The target is a SWIB domain-containing protein from Verrucomicrobiota, possibly involved in chromatin remodeling.

Target sequence: MGEESSQTKTKRQPSAAFSKPVQPDEKLAAIIGHEPLPRTEITRKLWEYIRSHNLQDPAQKTFIKADDKLKEVFDGRDRVNMFEMTKLVFNHVSK

Starting nanobody, numbered sequentially along the chain: QVQLQESGGGTVQPGGSLKLSCSAAPEYFVLFSRVGWFRQAPGQEREFVAGIRLRVGITYYADSVKGRFTISRDNAMNAVYLQMNSVKAEDTAVYYCAAVSLEKKGIKEEDYDYWGQGTQVTVSS

Predicted structure:
């Protein structure tokens, strides 16, 4: 990352981690839909799903319990930490 | 939209203590790899104060605050804290919370893409 990257970074503020759309695969799409979305929109839709299906563990709020659809995204796991969930989810997108 | 919210600023006497908080909604907090505190006094350049890696909890401090300030996290509350002890007049500044996105590999100030609006800390006798 050079000086040119630093100069283009003033233009990159809207394009940081959250701006470029990525394509959900079929497993993730069953939860958030098939349209390419920025990562921020993917996590927003994912958390809407989690809240609406009561998938957050009330005793340990950093853990998410999988229903049948989310289990496919979790590679078969029934329960994961929210940071690990984010990593698993982003294994189900392509650029 | 990603929003970092600072709180806990105010006036404190020299030698006193103050705790700053930084939080975000969980859907954005999970996208951060590192959260840090920076400060800027009037007429000065913004400077790094402390940082923490959210998953592993490894902490980093500027030399000027080592032993006096402690950065910590509470991932259940989607929050990072800066405990300021033994404060000095030189700690008077606006304190900014900032975050590095998960996809970034850098650790320098330029890698912090998300910034709060700042909270004033004033050390006065």
């Amino acid at each position: 990352m050079g000086e040119e990257s630093s100069q283009t970074k003033t233009k990159r503020q809207p394009s940081a981690a959250f701006s470029k759309p990525v394509q959900p695969d079929e497993k993730l799409a069953a939860i958030i839909g098939h349209e390419p979305l920025p990562r921020t929109e993917i996590t927003r839709k994912l958390w809407e799903y989690i809240r609406s299906h009561n998938l957050q563990d009330p005793a340990q709020k950093t853990f998410i319990k999988a229903d049948d659809k989310l289990k496919e995204v979790f590679d078969g796991r029934d329960r994961v930490n929210m940071f690990e969930m984010t990593k698993l989810v982003f294994n189900h997108v392509s650029k | 939209q990603v929003q970092l919210q600072e709180s806990g600023g105010g006036t404190v006497q020299p030698g006193g203590s103050l705790k700053l908080s930084c939080s975000a909604a969980p859907e954005y907090f999970v996208l951060f790899s590192r959260v840090g505190w920076f400060r800027q006094a009037p007429g000065q350049e913004r400077e790094f104060v402390a940082g923490i890696r959210l998953r592993v909890g490894i902490t980093y401090y500027a030399d000027s605050v080592k032993g006096r300030f402690t950065i910590s996290r509470d991932n259940a509350m989607n929050a990072v804290y800066l405990q300021m002890n033994s404060v000095k007049a030189e700690d008077t500044a606006v304190y900014y919370c900032a975050a590095v996105s998960l996809e970034k590999k850098g650790i320098k100030e330029e890698d912090y893409d998300y910034w709060g609006q700042g909270t004033q800390v004033t050390v006065s006798s």

All structures and binding effects here are computed estimates, and none has been tested by experiment.

Is the L31T+R55Y variant predicted to bind worse than the starting design?

Result: Yes, worse. Leu31, in the binder's CDR1, lies against target Phe18, Thr40, Thr43 and Phe90, whereas threonine reaches only Thr40 and Arg44. In CDR2, Tyr55 removes a positive charge near target Lys87, hydrogen-bonds to Trp47 and meets Met82, Phe83 and Thr86. The binder shifts, and these gains apparently fail to offset the lost hydrophobic packing. The starting design remains the parent sequence, the best so far, on which each variant is built.

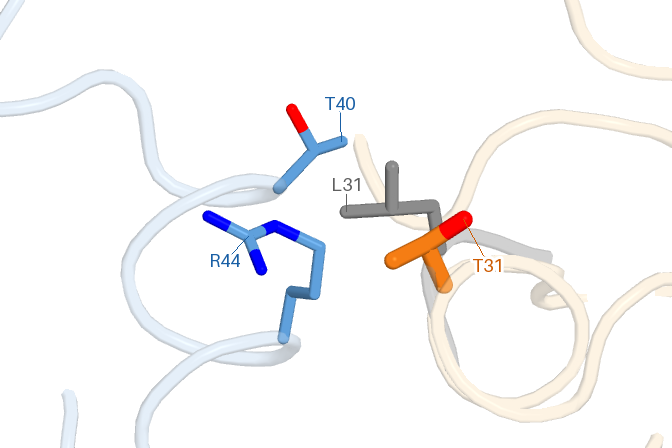
L31T near target Thr40 and Arg44, with the old binder laid onto the new pose; in close-ups, old side chains are gray, new ones orange and target residues blue. Dashes in these pictures mark polar contacts in a single prediction; the description keeps to bonds found in a majority of the models.

Would L31H+K104Y make predicted binding worse or better?

Result: Far worse. No reliable binding pose emerges. Lys104 in CDR3 has no lasting target contact, so suspicion falls on putting polar histidine into Leu31's largely hydrophobic site, though neither change is tested alone.

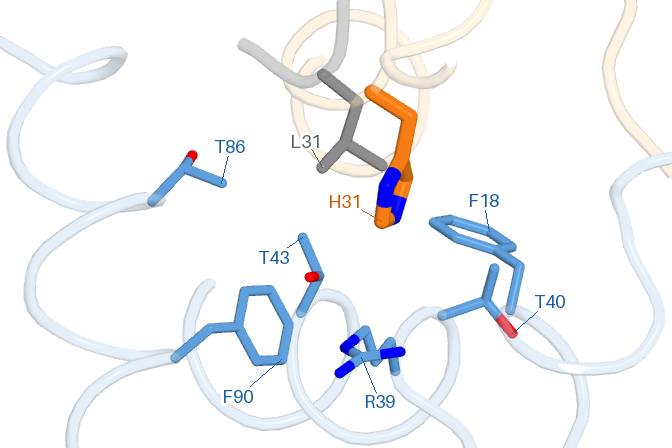
L31H among target Phe18, Thr40, Thr43 and Phe90.

Is E27G+L102F expected to be a poorer binder than the parent sequence?

Result: Yes, a poorer binder. Glu27 in CDR1 rests against target Thr43, Arg44 and Trp47, with a backbone hydrogen bond to Thr43 and a salt bridge to Arg51. Glycine only grazes Thr43 and Trp47. In CDR3, Phe102 reaches target Phe18, Arg39, Thr86 and Phe90, where leucine only brushed Thr86, but the binder moves and CDR1 trades several contacts for others.

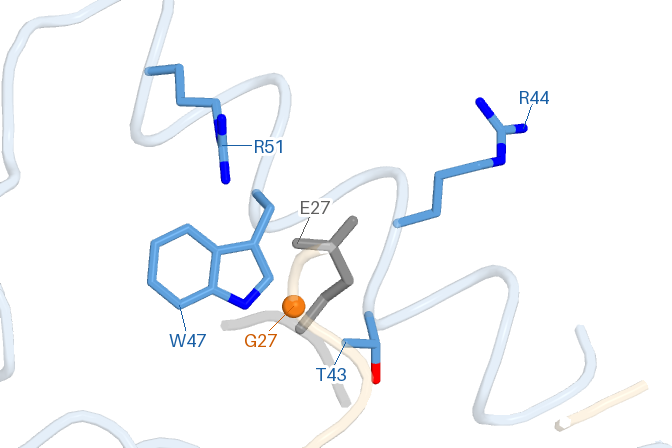
E27G beside target Thr43, Arg44, Trp47 and Arg51.

Does E27L+L102F improve modelled binding over the parent sequence?

Result: No, it declines sharply, and the model finds no dependable pose. Only position 27 differs from the previous variant, so leucine is tolerated even less than glycine here. It probably adds bulk beside the target's arginines without a complementary charge.

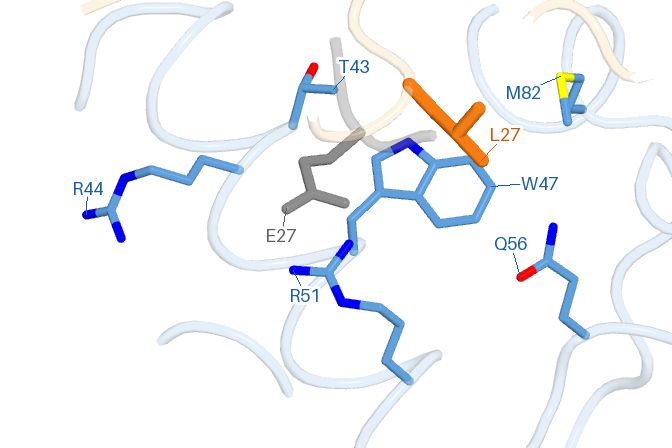
E27L near target Arg44, Trp47 and Arg51.

Does F29W+L54I lose or gain predicted affinity?

Result: It gains affinity and becomes the parent sequence. The contacts do not explain why. Trp29 in CDR1 only skims target Met82 and Phe83, against which phenylalanine packed, and Ile54 in CDR2 meets Phe83 as leucine did. The accompanying shift in pose may give a better overall fit.

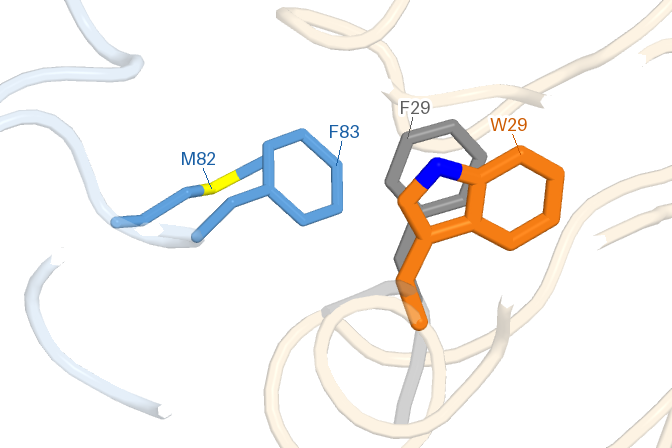
F29W beside target Met82 and Phe83.

Is Y112P+Y114D bad news for predicted binding?

Result: No, it is neutral, and the parent sequence stays. The pose shifts as CDR3 gives up Tyr112's faint contact with target Arg12 and Tyr114's packing against Pro14. These contacts near the target's N-terminus seem to contribute little.

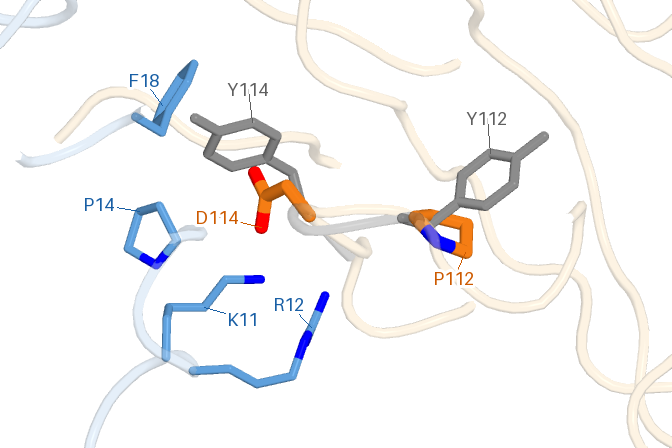
Y112P+Y114D near target Arg12, Pro14 and Phe18.

Is I54L+R55H predicted to bind worse than the parent sequence?

Result: Yes, worse. Histidine lies against target Phe83 just as Arg55 does, but the restored Leu54 hardly reaches that ring in the shifted pose. Isoleucine's branching may suit this surface better, although His55 could share the blame.

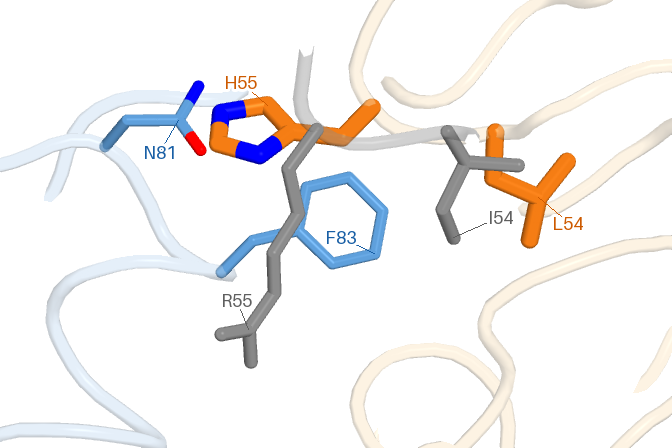
I54L+R55H beside target Asn81 and Phe83.

Would W29F+R55Y make modelled binding worse or better?

Result: Worse. The binder moves, and both Phe29 and Tyr55 sit against target Phe83, so these contacts reveal no clear cause. Both variants carrying Tyr55 have fared worse, suggesting that another aromatic ring is not enough here, but losing Trp29 may also matter.

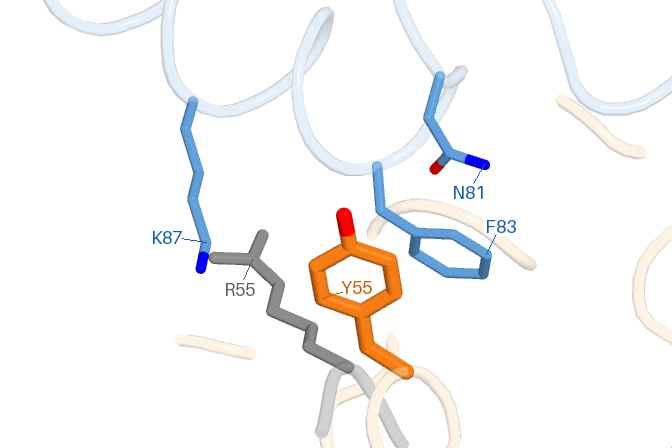
R55Y near target Phe83 and Lys87.

Is V30T+S101T expected to be a poorer binder?

Result: No, an equivalent one, and it is not kept. Thr30 in CDR1 preserves valine's contact with target Met82 and adds a hydrogen bond to Thr86, while Thr101 in CDR3 meets Phe18 as serine does. The pose shifts, and the new bond may merely repay the cost of taking a hydroxyl out of water.

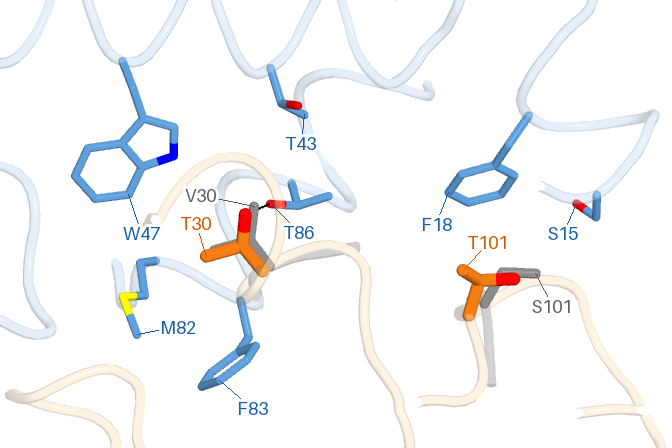
V30T+S101T with target Phe18, Met82 and Thr86.

Does R55E+Y114W improve predicted binding?

Result: Yes, it improves, and this becomes the parent sequence. Glu55 keeps the packing against target Phe83 and forms a salt bridge with Lys87, where the starting arginine put like charges together. That reversal is a plausible cause. Trp114 loses tyrosine's contact with target Pro14 and finds no stable replacement, yet it could contribute indirectly.

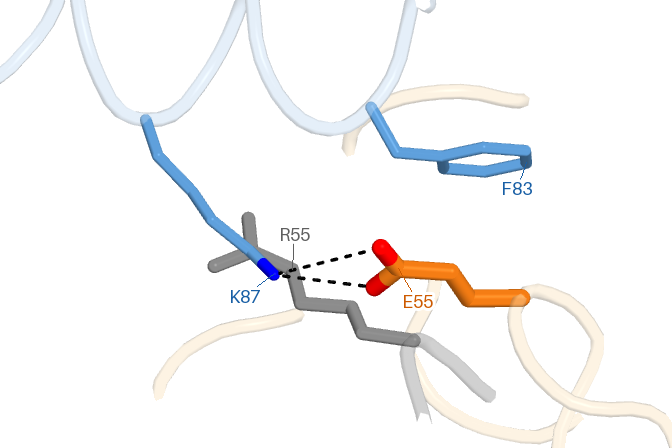
R55E beside target Phe83 and Lys87.

Does E55S+E109F lose or gain modelled affinity?

Result: It loses affinity. Ser55 still touches target Phe83 but cannot form the salt bridge to Lys87, which supports the case for an acid here. Phe109 in CDR3 offers only a glancing contact with target Glu3, and a new contact between framework Asn75 and target Met82 does not rescue the variant.

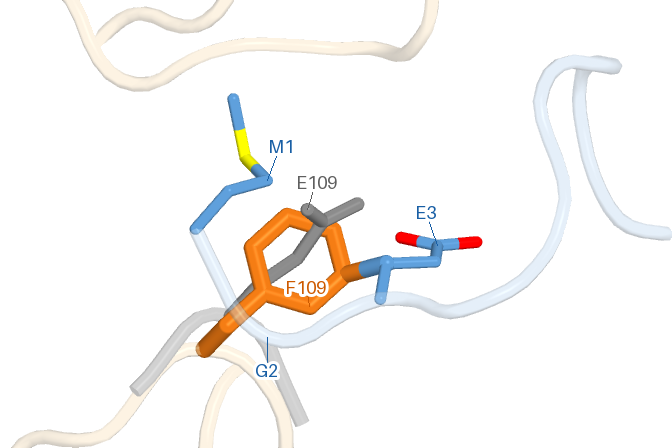
E109F near target Met1, Gly2 and Glu3, with the old binder laid onto the new pose.

Is I54S+D113E bad news for predicted binding?

Result: Yes, it suffers badly. Ser54 remains against target Phe83, but a small polar side chain is likely a poor substitute for isoleucine on an aromatic surface. In CDR3, lengthening Asp113 moves its contact from target Pro14 to Ser15, which may add to the loss.

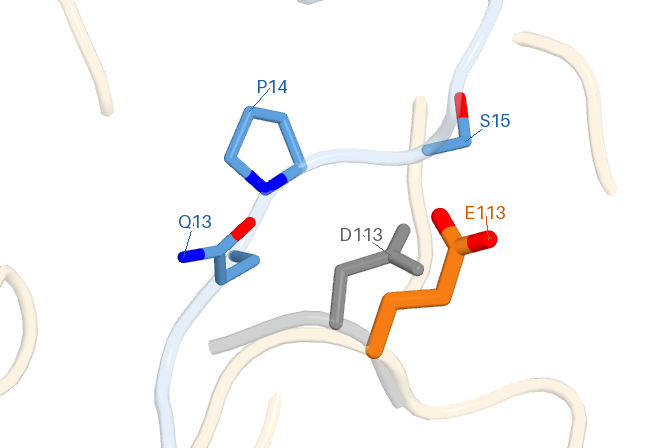
D113E beside target Gln13, Pro14 and Ser15.

Is L31R+S101R predicted to bind worse than the parent sequence?

Result: Yes, far worse, with no trustworthy pose. Both original residues touch target Phe18. Two arginines would bring positive charge into a largely hydrophobic patch near target Arg39, which probably disfavors them.

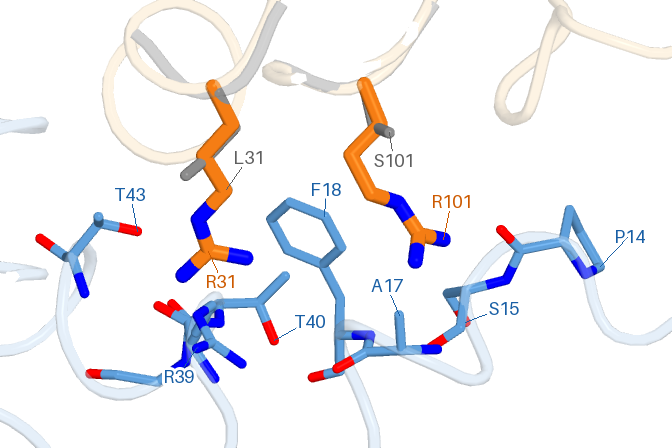
L31R+S101R near target Phe18, Arg39 and Thr40, with the variant laid onto the earlier design's pose.

Would I107M+W114Y make expected binding worse or better?

Result: Worse. Position 107 in CDR3 has no persistent target contact with either residue, and Tyr114 actually regains target Pro14. The contacts leave the loss unexplained, though it hints that Trp114 helped when it arrived alongside Glu55.

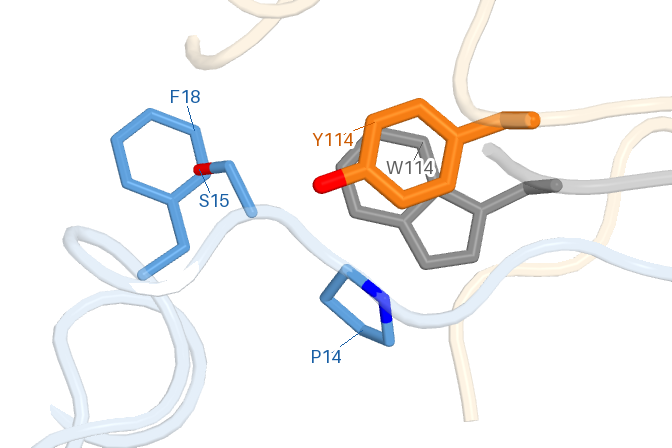
W114Y near target Pro14, Ser15 and Phe18.

Is S101M+E103D a poorer binder in the model?

Result: No, an equivalent one, so the parent sequence stands. Both CDR3 positions keep their contact with target Phe18. Asp103 adds a hydrogen bond to target Ser15 while the binder's Val30 loses Thr86, perhaps an even trade.

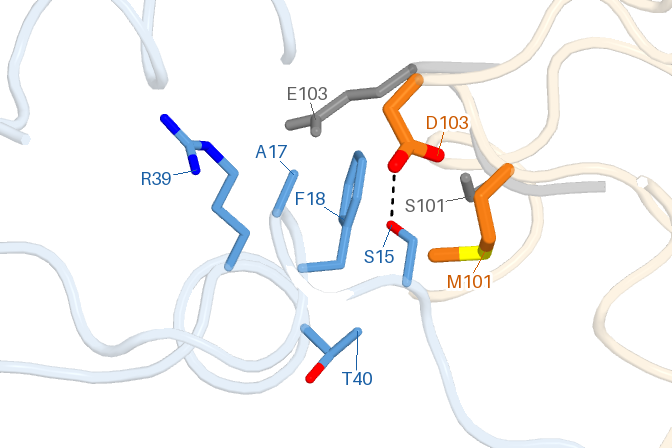
S101M+E103D near target Ser15, Phe18 and Arg39.

Does I107V+Y112F improve predicted binding?

Result: No, it is on a par, and neither change is kept. The pose shifts, but position 107 still has no regular partner, and Phe112 gives up only tyrosine's slight touch on target Lys9. Such conservative changes away from the main interface would be expected to do little.

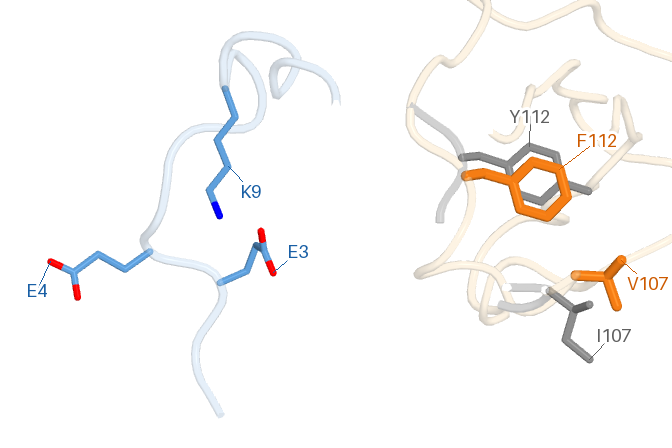
I107V+Y112F near target Glu3, Glu4 and Lys9.

Does F32V+D111S lose or gain computed affinity?

Result: It loses affinity. Position 32 in CDR1 only brushes target Phe83, and position 111 in CDR3 holds no contact, before or after. Direct contacts give no explanation, but the pose moves, so the original residues may support the binder's loops.

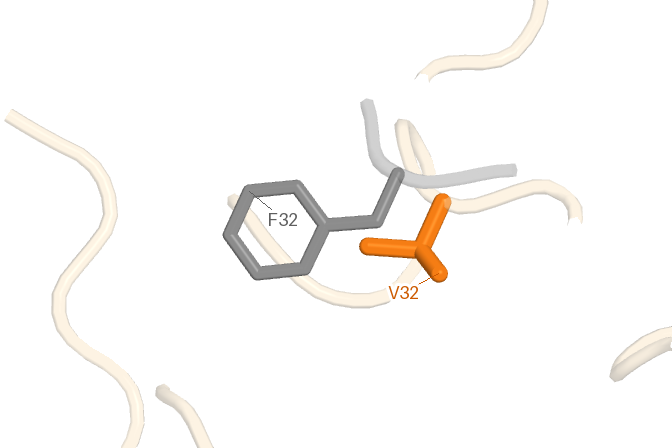
F32V, with no target residue close enough to be drawn.

Is S101W+Y112F bad news for predicted binding?

Result: No, it is good news: binding rises, and both changes are kept. Trp101 spans target Phe18 and Arg39, where serine met only Phe18; its broad ring can lie against both aromatic and arginine side chains. As the pose shifts, the binder's Leu102 gains target Phe90, and Asp113 gains Phe18 while Leu31 and Glu103 lose it. Phe112 has no lasting contact and was part of a neutral pair, so tryptophan is the likelier cause.

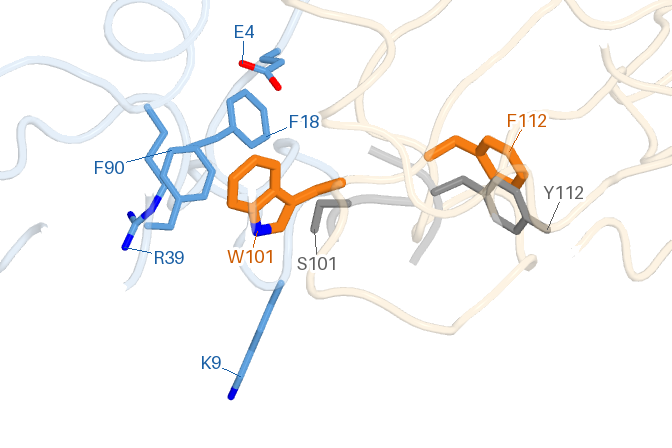
S101W+Y112F with target Lys9, Phe18, Arg39 and Phe90.

The best design overall carries F29W+L54I+R55E+S101W+Y112F+Y114W. It has a confidently modelled interface and is predicted to bind far better than the starting design.

Final sequence: QVQLQESGGGTVQPGGSLKLSCSAAPEYWVLFSRVGWFRQAPGQEREFVAGIRIEVGITYYADSVKGRFTISRDNAMNAVYLQMNSVKAEDTAVYYCAAVWLEKKGIKEEDFDWWGQGTQVTVSS

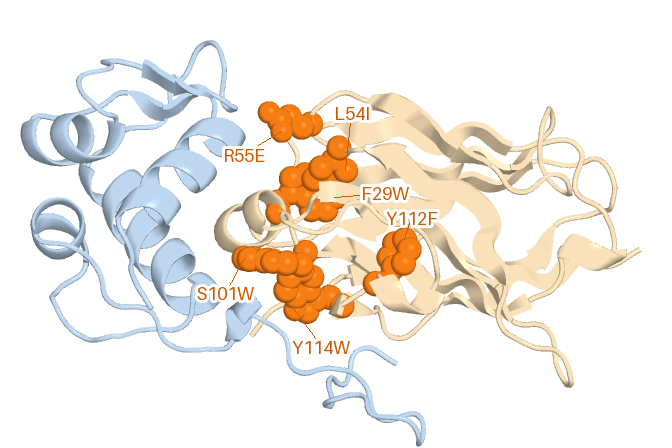
The whole final complex, with the target pale blue, the binder pale orange and side chains that differ from the start as orange spheres.

For this target, the predictions favor hydrophobic cover of its helices, flanked by acids that meet its basic residues. In CDR1, they favor Glu27 paired with target Arg51, Leu31 against Thr40, Thr43 and Phe90, Pro26 on Trp47, and valine or threonine at 30 by Met82 and Thr86. In CDR2, they favor Ile54 on target Phe83 and Glu55 paired with Lys87. In CDR3, they favor a large aromatic at 101 across target Phe18 and Arg39, with Leu102 on Phe90 and Asp113 and Trp114 on Phe18. Trp29 and Phe32 appear worth keeping despite their sparse contacts.

The predictions disfavor losing the acid at binder position 27 or 55, polar or charged residues at 31, serine at 54 and arginine at 101, while contacts with the target's N-terminal end seem to offer little. Because every variant carries two changes, these preferences for individual residues remain inferences.